The target is a hemerythrin-like domain-containing protein from Agaricomycetes, a class of fungi. Proteins of this family are typically bundles of helices. The binder is a nanobody, a single antibody domain that grips mainly through three loops, CDR1, CDR2 and CDR3.

The target chain, which may be one domain of a longer protein, reads: MSRIVSTIRSLAQRPYFSNLFSSSRATKRPQSPTNSITTMSTSAMEERRWNRLSEHMNQFHEHFKREFNELYDLADGSFNKRGMNLRLYLRKADDLCRFLTNHHTIEERHVFPLLGKRMPEFRANKEHIKSHQGIHDGLDKLTALLEKWKADPKEYSPEDMRACLDSWREVLFIHLDAEVRDLGGENLKKYWTLKEVERFPF
The starting nanobody reads: QVKLEESGGGLVQAGGSLRLSCAASGRTEFIYAMGWFRQTPGKERELVAAIDWLIGITHYADSVKGRFTISRDNAKSTVYLQMNSLKPEDTAVYYCAAKKYFSVNAYWGPGTQVTVSS

This is the structural model for those sequences.
């Protein structure tokens, strides 16, 4: 719980891209046996392999949560105090809509169908797909407001922005957390071997 | 499997421009980020520029900001590095890297030489 609060810190303090590509270095450092994390035990290394999917998914989800919360916090016009005009604020919101849509499209087309072969949580008639529909409805509402305000910025309403975000915040955040939990190693072990998990095309 | 192939390297005078390309082939539908690294003899490979199109962020090393631009062609599974106002210090082997959804390891190209003469 307290570690979730620490992930609210800015991405600038933990450079995203150096971590993104440097994970190959972590698996290739031969003197890593002197590193306490890699020399501690085989079971700790195996647990990391089991949690590969959930840890990676959580990085995307924490980014989406931060962006969503920032849009909410800044909706009252305080984006001006951060050096943004309304046009840039609306662009930031539009970007979140596009990236969430892309993320869910990859999941629905490529990730969930494979996992759903054995894992009921990821099948079409279950909670994850229903959550995606609720999130899709929220994205549609937000997109419509953004298009209205891009066309006529004088109509921008902090109250309408926050009301829109509030209408789907819980569906989004609960789903994002539930998905990471369901991808956790303890759950994957019920359905797959470690070798099978490591052979996924993703 | 993903395979990366760089092109566009070569010799150029200081102040000139080059455009590097990195084409990805194979199972590219899960690639969500690509980047350019460079390395000179005796030094560690350093990140030059990168783009993540799943969450929509880019990054540039301080030494290349304002001079280099990374871009992507989704239809061709290709990333570009437009390098302007080149300096002799930009001389290096440039490597393309790609990160696939959920993968532990990045994929790397064989590299292309860029030489900037004074």
């Amino acid at each position: 719980m307290s570690r979730i609060v620490s992930t609210i810190r800015s991405l600038a303090q933990r450079p995203y891209f150096s971590n993104l590509f440097s994970s190959s270095r972590a698996t290739k450092r031969p003197q890593s046996p002197t590193n306490s994390i890699t020399t501690m035990s085989t079971s700790a290394m195996e647990e990391r392999r089991w949690n590969r999917l959930s840890e990676h998914m959580n990085q995307f989800h924490e980014h989406f949560k931060r962006e969503f919360n920032e849009l909410y916090d800044l909706a009252d016009g305080s984006f001006n105090k951060r050096g943004m005009n309304l046009r840039l604020y609306l662009r930031k919101a539009d970007d979140l809509c596009r990236f969430l849509t892309n993320h869910h499209t990859i999941e629905e087309r490529h990730v969930f169908p494979l996992l759903g072969k054995r894992m009921p949580e990821f099948r079409a008639n279950k909670e994850h797909i229903k959550s995606h529909q609720g999130i899709h409805d929220g994205l549609d509402k937000l997109t419509a407001l953004l298009e209205k305000w891009k066309a006529d910025p004088k109509e921008y309403s902090p109250e309408d922005m926050r009301a829109c975000l509030d209408s789907w915040r819980e569906v989004l955040f609960i789903h994002l957390d539930a998905e990471v939990r369901d991808l956790g190693g303890e759950n994957l072990k019920k359905y797959w071997t470690l070798k099978e998990v490591e052979r996924f095309p993703f | 499997q993903v395979k990366l192939e760089e092109s566009g390297g070569g010799l150029v005078q200081a102040g000139g421009s080059l455009r590097l390309s990195c084409a990805a082939s194979g199972r590219t539908e899960f690639i969500y980020a690509m980047g350019w690294f460079r390395q000179t003899p005796g030094k560690e490979r350093e990140l030059v520029a990168a783009i993540d199109w799943l969450i929509g962020i880019t990054h540039y090393a301080d030494s290349v900001k304002g001079r280099f631009t990374i871009s992507r062609d989704n239809a061709k599974s290709t990333v570009y590095l437009q390098m302007n106002s080149l300096k002799p210090e930009d001389t290096a082997v440039y490597y393309c890297a790609a990160k696939k959804y959920f993968s532990v390891n990045a994929y790397w190209g064989p590299g292309t030489q860029v030489t900037v003469s004074s």

Residues are numbered sequentially along each chain, so nanobody numbers may differ from antibody schemes. Every structure and every binding outcome below is computed by a model; none is measured in a laboratory.

The site is a greasy, aromatic surface. Target helices supply Phe17, Phe60, His63, His103 and Ile106, with Arg52 and His56 at one side, and a loop near the end of the chain adds Pro201 and Phe202. In the starting model, CDR1 reaches toward His110 and the Pro201 loop, CDR2 covers Phe17, Phe60 and His63, and CDR3 places Tyr101 and Phe102 among Met57, Phe60, Ile106 and Phe202. Each step below mutates the template, meaning the best design so far.

**Step 1: positions 56, 57, 101 and 102**

What happens to binding with isoleucine in place of Gly56, methionine in place of Ile57, histidine in place of Tyr101 and glutamine in place of Phe102 is that it is predicted to go down. The template stays as it is. In it, Tyr101 lies against Met57, Phe60, His103, Ile106 and Val111 of the target, and Phe102 nestles among Leu53, His56, Met57, Val111 and Phe202. The variant has no reliable modelled placement, so its new contacts can't be read. Swapping two large aromatics for more polar side chains probably suits this greasy surface poorly, but the four mutations can't be separated.

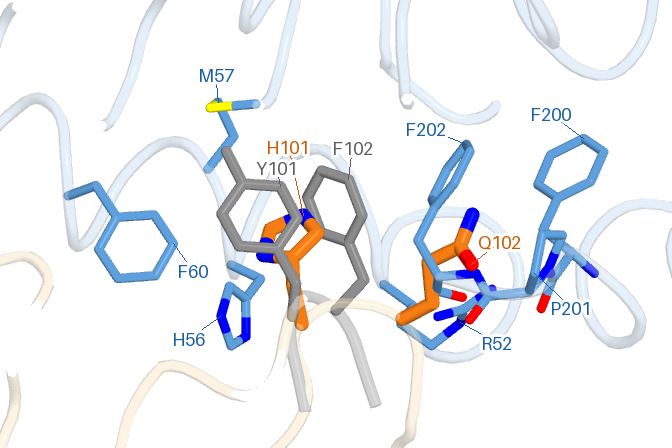
Histidine in place of Tyr101 and glutamine in place of Phe102, laid onto the earlier pose near target residues Met57, Phe60 and Phe202; old side chains are gray, new ones orange and the target's residues blue. Here and below, any dashes link polar atoms that lie close in one sampled model; a bond that most other predictions lack is treated as absent in the text.

**Step 2: positions 57 and 58**

Variant leucine in place of Ile57 with leucine in place of Thr58, scored against the target: a predicted gain in affinity. Both mutations enter the template. Ile57 sits in CDR2 against the target's Tyr16 and Phe17; Leu57 keeps both neighbors and adds Gln13. Position 58, which had only grazed Phe17, now makes a hydrogen bond from its backbone to Gln13. More greasy contact beside Phe17 is a plausible reason, though the pair is tested only together.

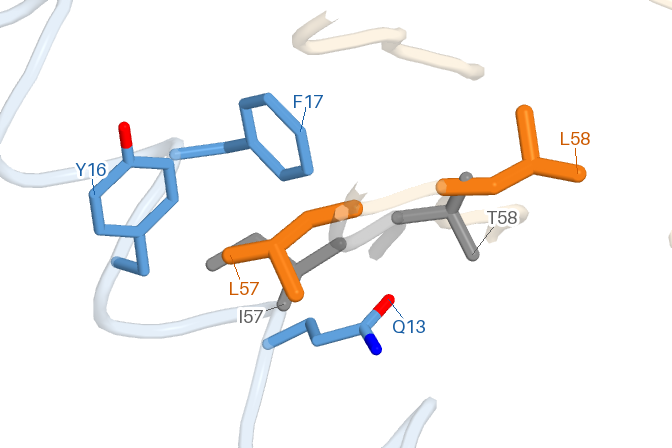
Leucine in place of Ile57 and of Thr58, near target residues Gln13, Tyr16 and Phe17.

**Step 3: positions 50 and 98**

Following valine in place of Ala50 and tryptophan in place of Ala98, the target is predicted to be bound far worse than by the template, which is kept. Both alanines are small: Ala50 rests on the target's Phe17, and Ala98 lightly touches Phe21. The model finds no trustworthy pose for the variant. Added bulk, above all tryptophan's, may not fit where alanine sat, but the contacts can't confirm this.

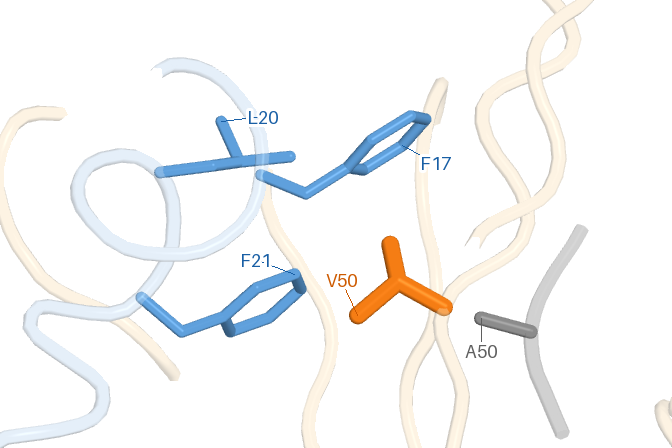
Valine in place of Ala50, near target residues Phe17, Leu20 and Phe21.

**Step 4: positions 30, 54, 97 and 103**

With tyrosine in place of Phe30, proline in place of Leu54, asparagine in place of Ala97 and asparagine in place of Ser103, the variant's grip on the target is predicted to be far looser than before. The template is unchanged. Phe30 had covered the target's His110, Pro201 and Phe202, while Leu54 had sat against Phe60 and His103. No dependable pose emerges for the variant. Losing leucine's greasy side chain at position 54 is one likely cost among four mutations.

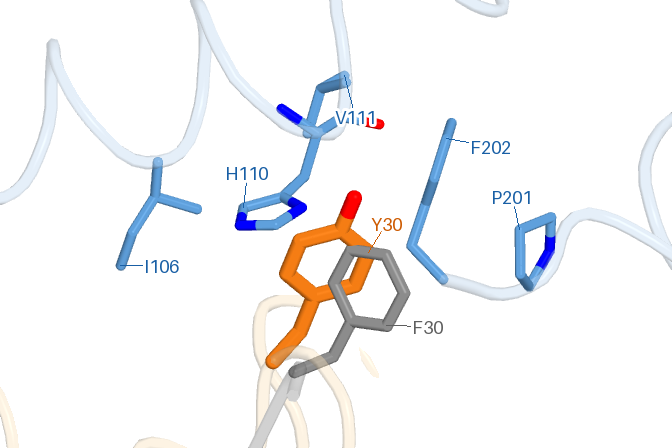
Tyrosine in place of Phe30, laid onto the earlier pose near target residues His110, Pro201 and Phe202.

**Step 5: positions 58 and 59**

What happens to binding with alanine in place of Leu58 and leucine in place of His59 is that it is predicted to go down. The template stands. Position 58 loses its backbone hydrogen bond to the target's Gln13 and keeps only faint contact with Ile8 and Ala12. Position 59 trades Arg14 and Phe17 for Ala12. The whole pose shifts: Leu54 leaves Phe60 and His103 for Phe99, and Ile55 leaves Tyr16. The lost contact with Phe60 and Phe17 fits the result, but which mutation causes the shift is unknown.

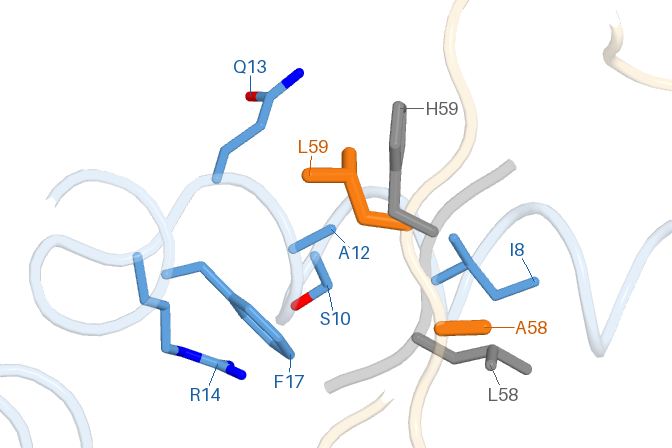
Leucine in place of His59 and alanine in place of Leu58, near target residues Ile8, Ala12, Arg14 and Phe17.

**Step 6: positions 55 and 103**

Variant leucine in place of Ile55 with glycine in place of Ser103, scored against the target: a predicted gain in affinity. Both mutations join the template. Ile55 had rested on the target's Tyr16, His63 and Phe64. Leu55 keeps the first two, exchanges Phe64 for Phe60, and gains a backbone hydrogen bond to His63. Gly103, in CDR3, makes only passing contact with Arg52 and His56, as serine did with His56. Phe102 loses a backbone hydrogen bond to His56, so the gain isn't free. Leucine's new contact with Phe60 may help, but the pair isn't separated.

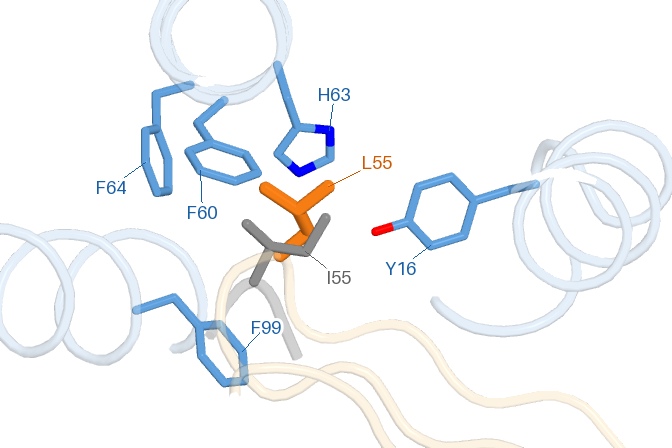
Leucine in place of Ile55, near target residues Tyr16, Phe60, His63 and Phe64.

**Step 7: positions 32 and 104**

Following glutamine in place of Tyr32 and proline in place of Val104, the target is predicted to be bound far worse than by the template, which remains. The contacts don't explain this. Gln32 stays against the target's Phe60 and adds a hydrogen bond to Tyr16, and Pro104 stays on Arg52 as valine did. Gly103 even gains a backbone hydrogen bond with Phe202.

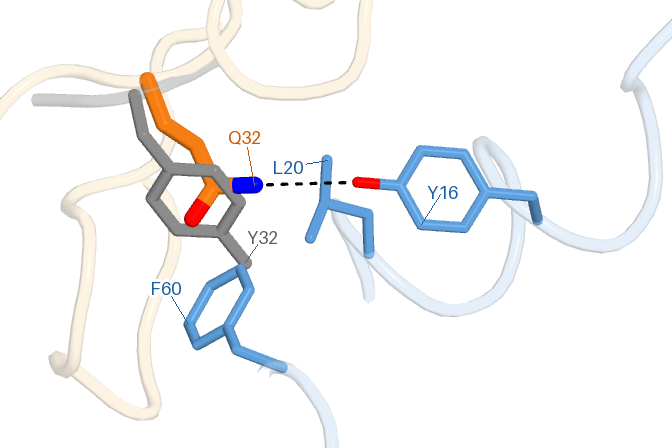
Glutamine in place of Tyr32, near target residues Tyr16, Leu20 and Phe60.

**Step 8: positions 52, 55, 56 and 58**

With proline in place of Asp52, phenylalanine in place of Leu55, proline in place of Gly56 and isoleucine in place of Leu58, the variant's grip on the target is predicted to be far looser than before. The template holds. Asp52 had made a hydrogen bond to the target's Tyr16, and Leu55 had touched Tyr16, Phe60 and His63. The variant yields no pose worth reading. Proline can't make aspartate's side-chain hydrogen bond, a plausible part of the loss.

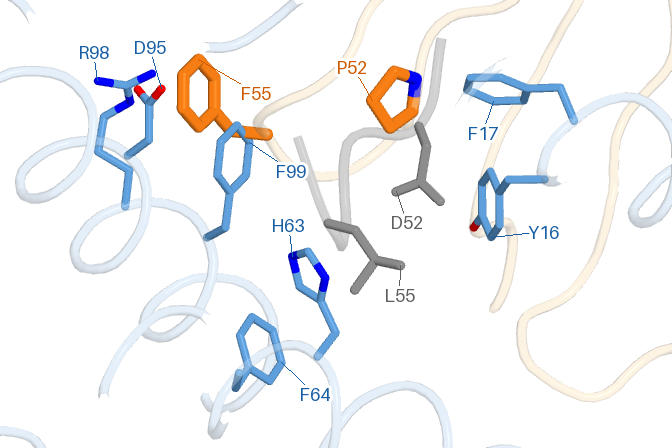
Phenylalanine in place of Leu55 and proline in place of Asp52, laid onto the earlier pose near target residues Tyr16, Phe17, His63 and Phe64.

**Step 9: positions 32 and 104 again**

What happens to binding with glutamine in place of Tyr32 and glycine in place of Val104 is that it is predicted to go down. The template is retained. Gln32 makes the same contacts as in step 7, with the target's Tyr16 and Phe60, but Gly104 loses valine's contact with Arg52. Glycine has no side chain to offer there, which may matter. Still, the drop is smaller than with proline, which kept that contact, so contact with Arg52 alone can't account for both results.

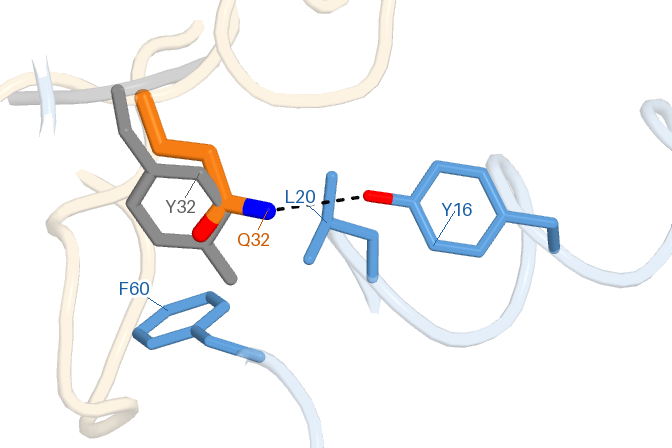
Glutamine in place of Tyr32, in the variant that also carries Gly104, near target residues Tyr16, Leu20 and Phe60.

**Step 10: positions 32 and 102**

Variant glutamine in place of Tyr32 with leucine in place of Phe102, scored against the target: a predicted gain in affinity. Both mutations are carried forward. Gln32 again bonds to the target's Tyr16 and rests on Phe60. Leu102 keeps phenylalanine's backbone hydrogen bond to Arg52 and its neighbors Leu53, His56, Met57 and Phe202, and adds Phe60. Elsewhere, Lys99 loses its hydrogen bond to the backbone of Leu20. Leucine is greasy enough to replace the aromatic ring here, which probably helps, although its share can't be split from that of Gln32.

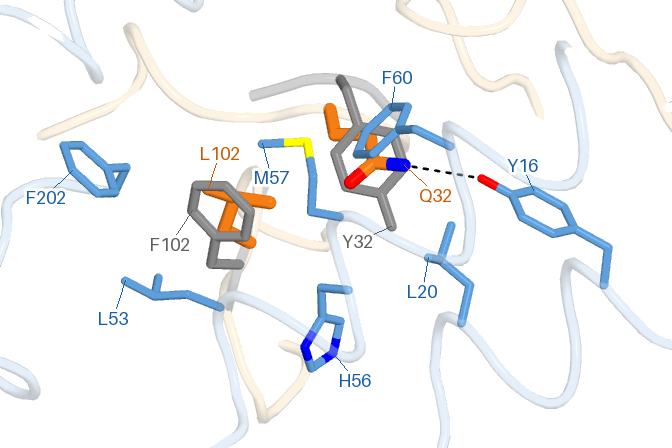
Leucine in place of Phe102 and glutamine in place of Tyr32, near target residues Tyr16, His56, Phe60 and Phe202.

**Step 11: positions 55 and 98**

Following threonine in place of Leu55 and tryptophan in place of Ala98, the target is predicted to be bound far worse than by the template, which stays. Leu55 had lain among the target's Tyr16, Phe60, His63 and Phe64; Thr55 reaches only Phe99. Trp98, for all its size, merely brushes Phe21, much as alanine did. The smaller, more polar threonine gives up most of the greasy contact, a likely cause, with Trp98 as a possible second.

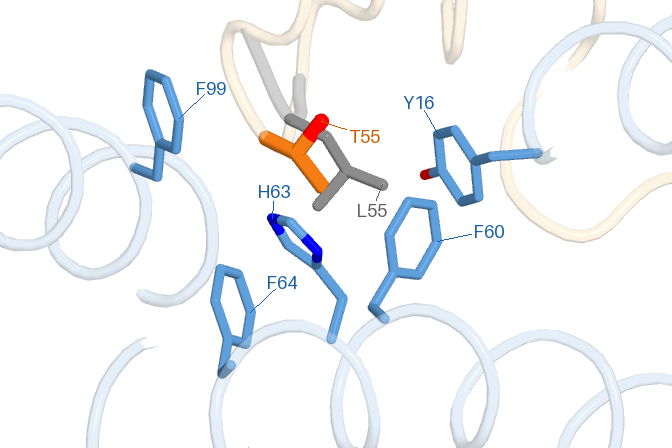
Threonine in place of Leu55, near target residues Phe60, His63, Phe64 and Phe99.

**Step 12: positions 54 and 58**

With glycine in place of Leu54 and isoleucine in place of Leu58, the variant's grip on the target is predicted to be far looser than before. The template doesn't change. Leu54 had rested on the target's Phe60 and Ile106, and glycine leaves only slight touches to Phe60, Phe99 and Asn102. Position 58 has little contact either way. Tyr101 gains a hydrogen bond to His103, which doesn't rescue the variant. The missing greasy side chain at position 54 is the likeliest reason.

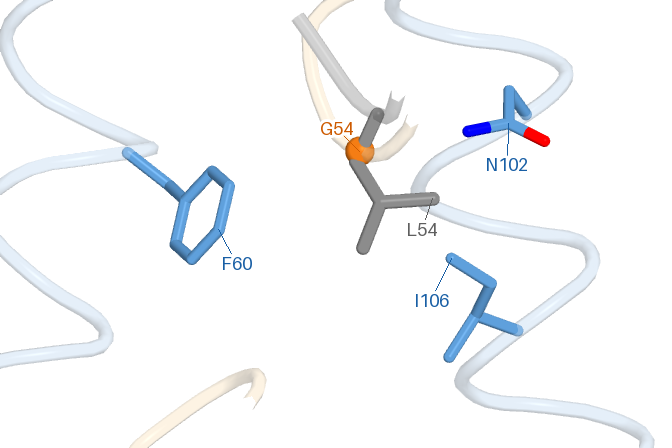
Glycine in place of Leu54, near target residues Phe60, Asn102 and Ile106.

**Step 13: positions 57 and 101**

What happens to binding with phenylalanine in place of Leu57 and glutamate in place of Tyr101 is that it is predicted to go down, and by a wide margin. The template is kept. Tyr101 had been surrounded by the target's Phe60, Ile106, Val111 and Phe202, and Leu57 had sat on Tyr16 and Phe17. The variant's pose is too uncertain to read. A negative charge among such greasy neighbors is probably costly, though Phe57 may contribute.

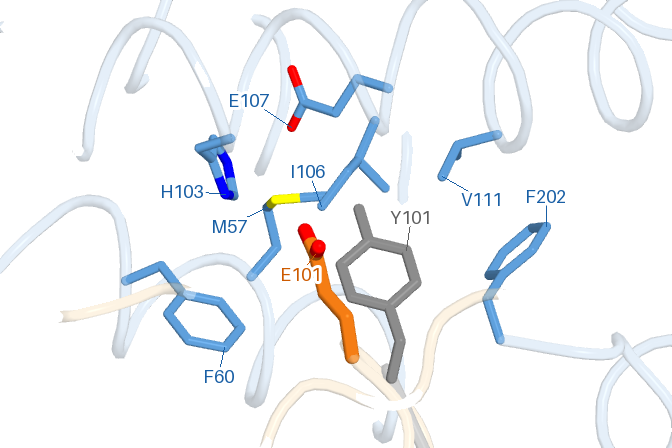
Glutamate in place of Tyr101, near target residues Phe60, Ile106, Val111 and Phe202.

**Step 14: positions 52, 54, 56 and 58**

Variant serine in place of Asp52, glutamine in place of Leu54, isoleucine in place of Gly56 and tyrosine in place of Leu58, scored against the target: a large predicted loss in affinity. The template remains. Ser52 no longer bonds to the target's Tyr16, and Gln54 swaps Phe60 and Ile106 for Asn102. The pose shifts, and Leu55 loses Tyr16, Phe60 and His63. Polar glutamine in place of greasy leucine likely hurts, but four mutations share the result.

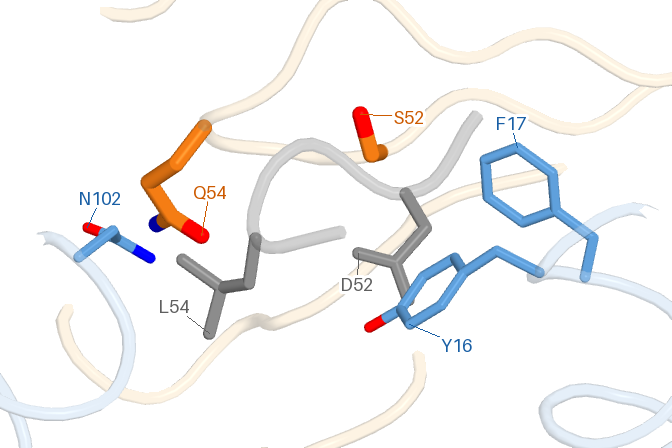
Glutamine in place of Leu54 and serine in place of Asp52, with the old binder laid onto the new pose, near target residues Tyr16, Phe17 and Asn102.

**Step 15: positions 32 and 34**

Following methionine in place of Gln32 and valine in place of Met34, the target is predicted to be bound worse than by the template, which is unchanged. Met32 can't replace glutamine's hydrogen bond to the target's Tyr16; it also leaves Phe60 and settles on Leu20. Position 34 only skims Phe21 before and after. The lost hydrogen bond is a reasonable suspect, even though Tyr101 gains one to His103.

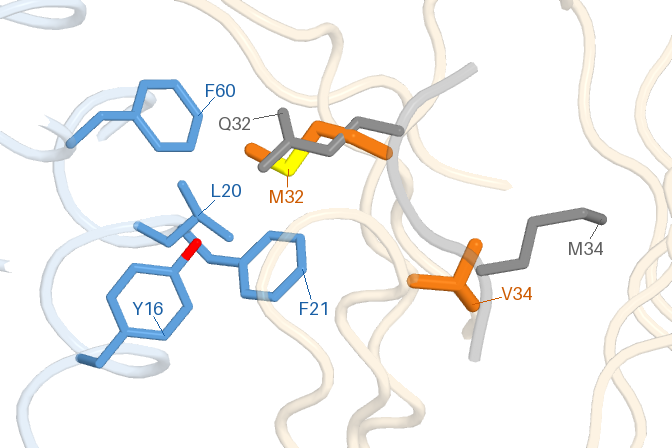
Methionine in place of Gln32 and valine in place of Met34, near target residues Tyr16, Leu20, Phe21 and Phe60.

**Step 16: position 105**

With tyrosine in place of Asn105, the variant's grip on the target is predicted to be tighter than before. The mutation enters the template, and since it comes alone, the gain is its own. Asn105, in CDR3, had only skirted the target's Ser23 and Ser24, whereas Tyr105 lies against Phe21. The pose shifts: Leu47 and Ala50 now meet Phe21 and Leu55 reaches Leu20, while Gln32 loses its hydrogen bond to Tyr16. An aromatic ring meeting an aromatic neighbor is a likely source of the gain.

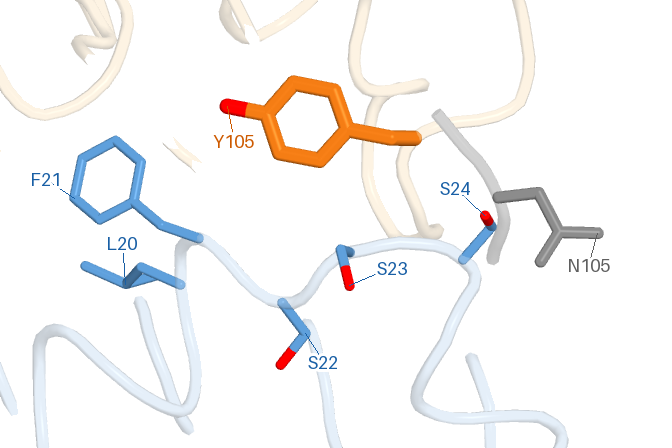
Tyrosine in place of Asn105, near target residues Phe21, Ser23 and Ser24.

**Step 17: positions 53 and 58**

What happens to binding with leucine in place of Trp53 and isoleucine in place of Leu58 is that it is predicted to go far down. The template stays put. Trp53 had touched the target's Phe99 lightly, and Leu58 had grazed Arg9 and Phe17; neither replacement keeps a steady contact. The pose shifts, Leu47 loses Phe21, Leu55 loses Leu20, and Lys100 comes close to Arg52, a pairing of like charges. These losses fit the result but don't show which mutation starts them.

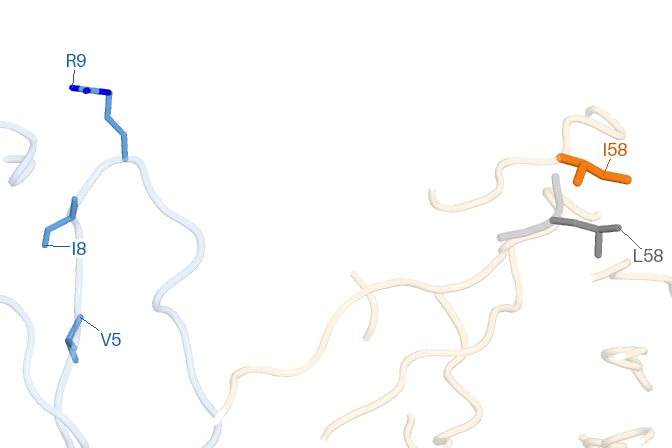
Isoleucine in place of Leu58, near target residues Val5, Ile8 and Arg9.

**Step 18: positions 30, 52, 101 and 104**

Variant leucine in place of Phe30, asparagine in place of Asp52, phenylalanine in place of Tyr101 and proline in place of Val104, scored against the target: a predicted gain in affinity. All four mutations enter the template. Leu30 keeps the target's His110 and Pro201 but drops Phe202. Phe101 keeps Phe60, Ile106, Val111 and Phe202, and adds His103 and Glu107. Asn52 loses contact with Phe21, and Pro104 touches Arg52 and His56 only lightly. Lys100 again nears Arg52, a possible cost. Phe101's wider greasy contact is the likeliest help, but no single mutation can be credited.

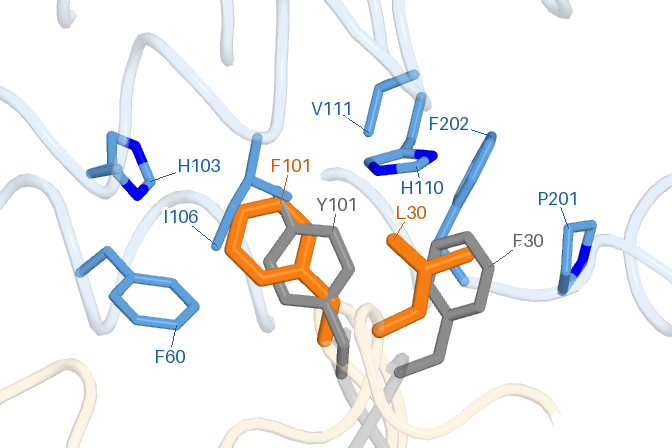
Phenylalanine in place of Tyr101 and leucine in place of Phe30, near target residues Phe60, His103, His110 and Pro201.

The template after step 18 is the best design overall, predicted to bind far better than the starting nanobody: QVKLEESGGGLVQAGGSLRLSCAASGRTELIQAMGWFRQTPGKERELVAAINWLLGLLHYADSVKGRFTISRDNAKSTVYLQMNSLKPEDTAVYYCAAKKFLGPYAYWGPGTQVTVSS

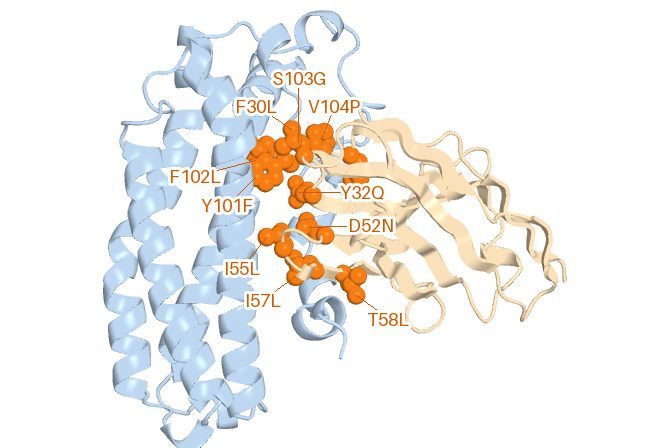
The whole final complex, with the target pale blue, the binder pale orange, and the side chains that differ from the start shown as orange spheres.

**What this target wants from a binder**

The predictions favor a greasy CDR3 tip. Position 101 does best with an uncharged aromatic: phenylalanine arrives with a gain, while histidine and glutamate appear only in losing sets. Position 102 accepts phenylalanine or leucine, whose backbone bonds to the target's Arg52, whereas glutamine appears in a loss.

In CDR2, leucines at 54 and 55 cover the target's Phe60 and its neighbors. Proline, glycine and glutamine at 54, and phenylalanine and threonine at 55, all come with large losses, always alongside other mutations. Leucine also serves best at 57, against Phe17, and at 58, where alanine, isoleucine and tyrosine all sit in losing variants.

In CDR1, leucine at 30 suits His110 and Pro201. Glutamine at 32 works in the final design, but its effect depends on its partners. So does proline at 104, which appears in both a large loss and a gain. Tyrosine at 105 has the clearest support, having been tested alone, although it isn't among the main contacts of the final model.

What to avoid, on these predictions, is charge or added polarity in the greasy center, loss of the leucine side chains in CDR2, and tryptophan at 98, which accompanies a large loss both times. Lys100 deserves watching: it bonds to the backbone of the target's Phe200, yet sits near the like-charged Arg52.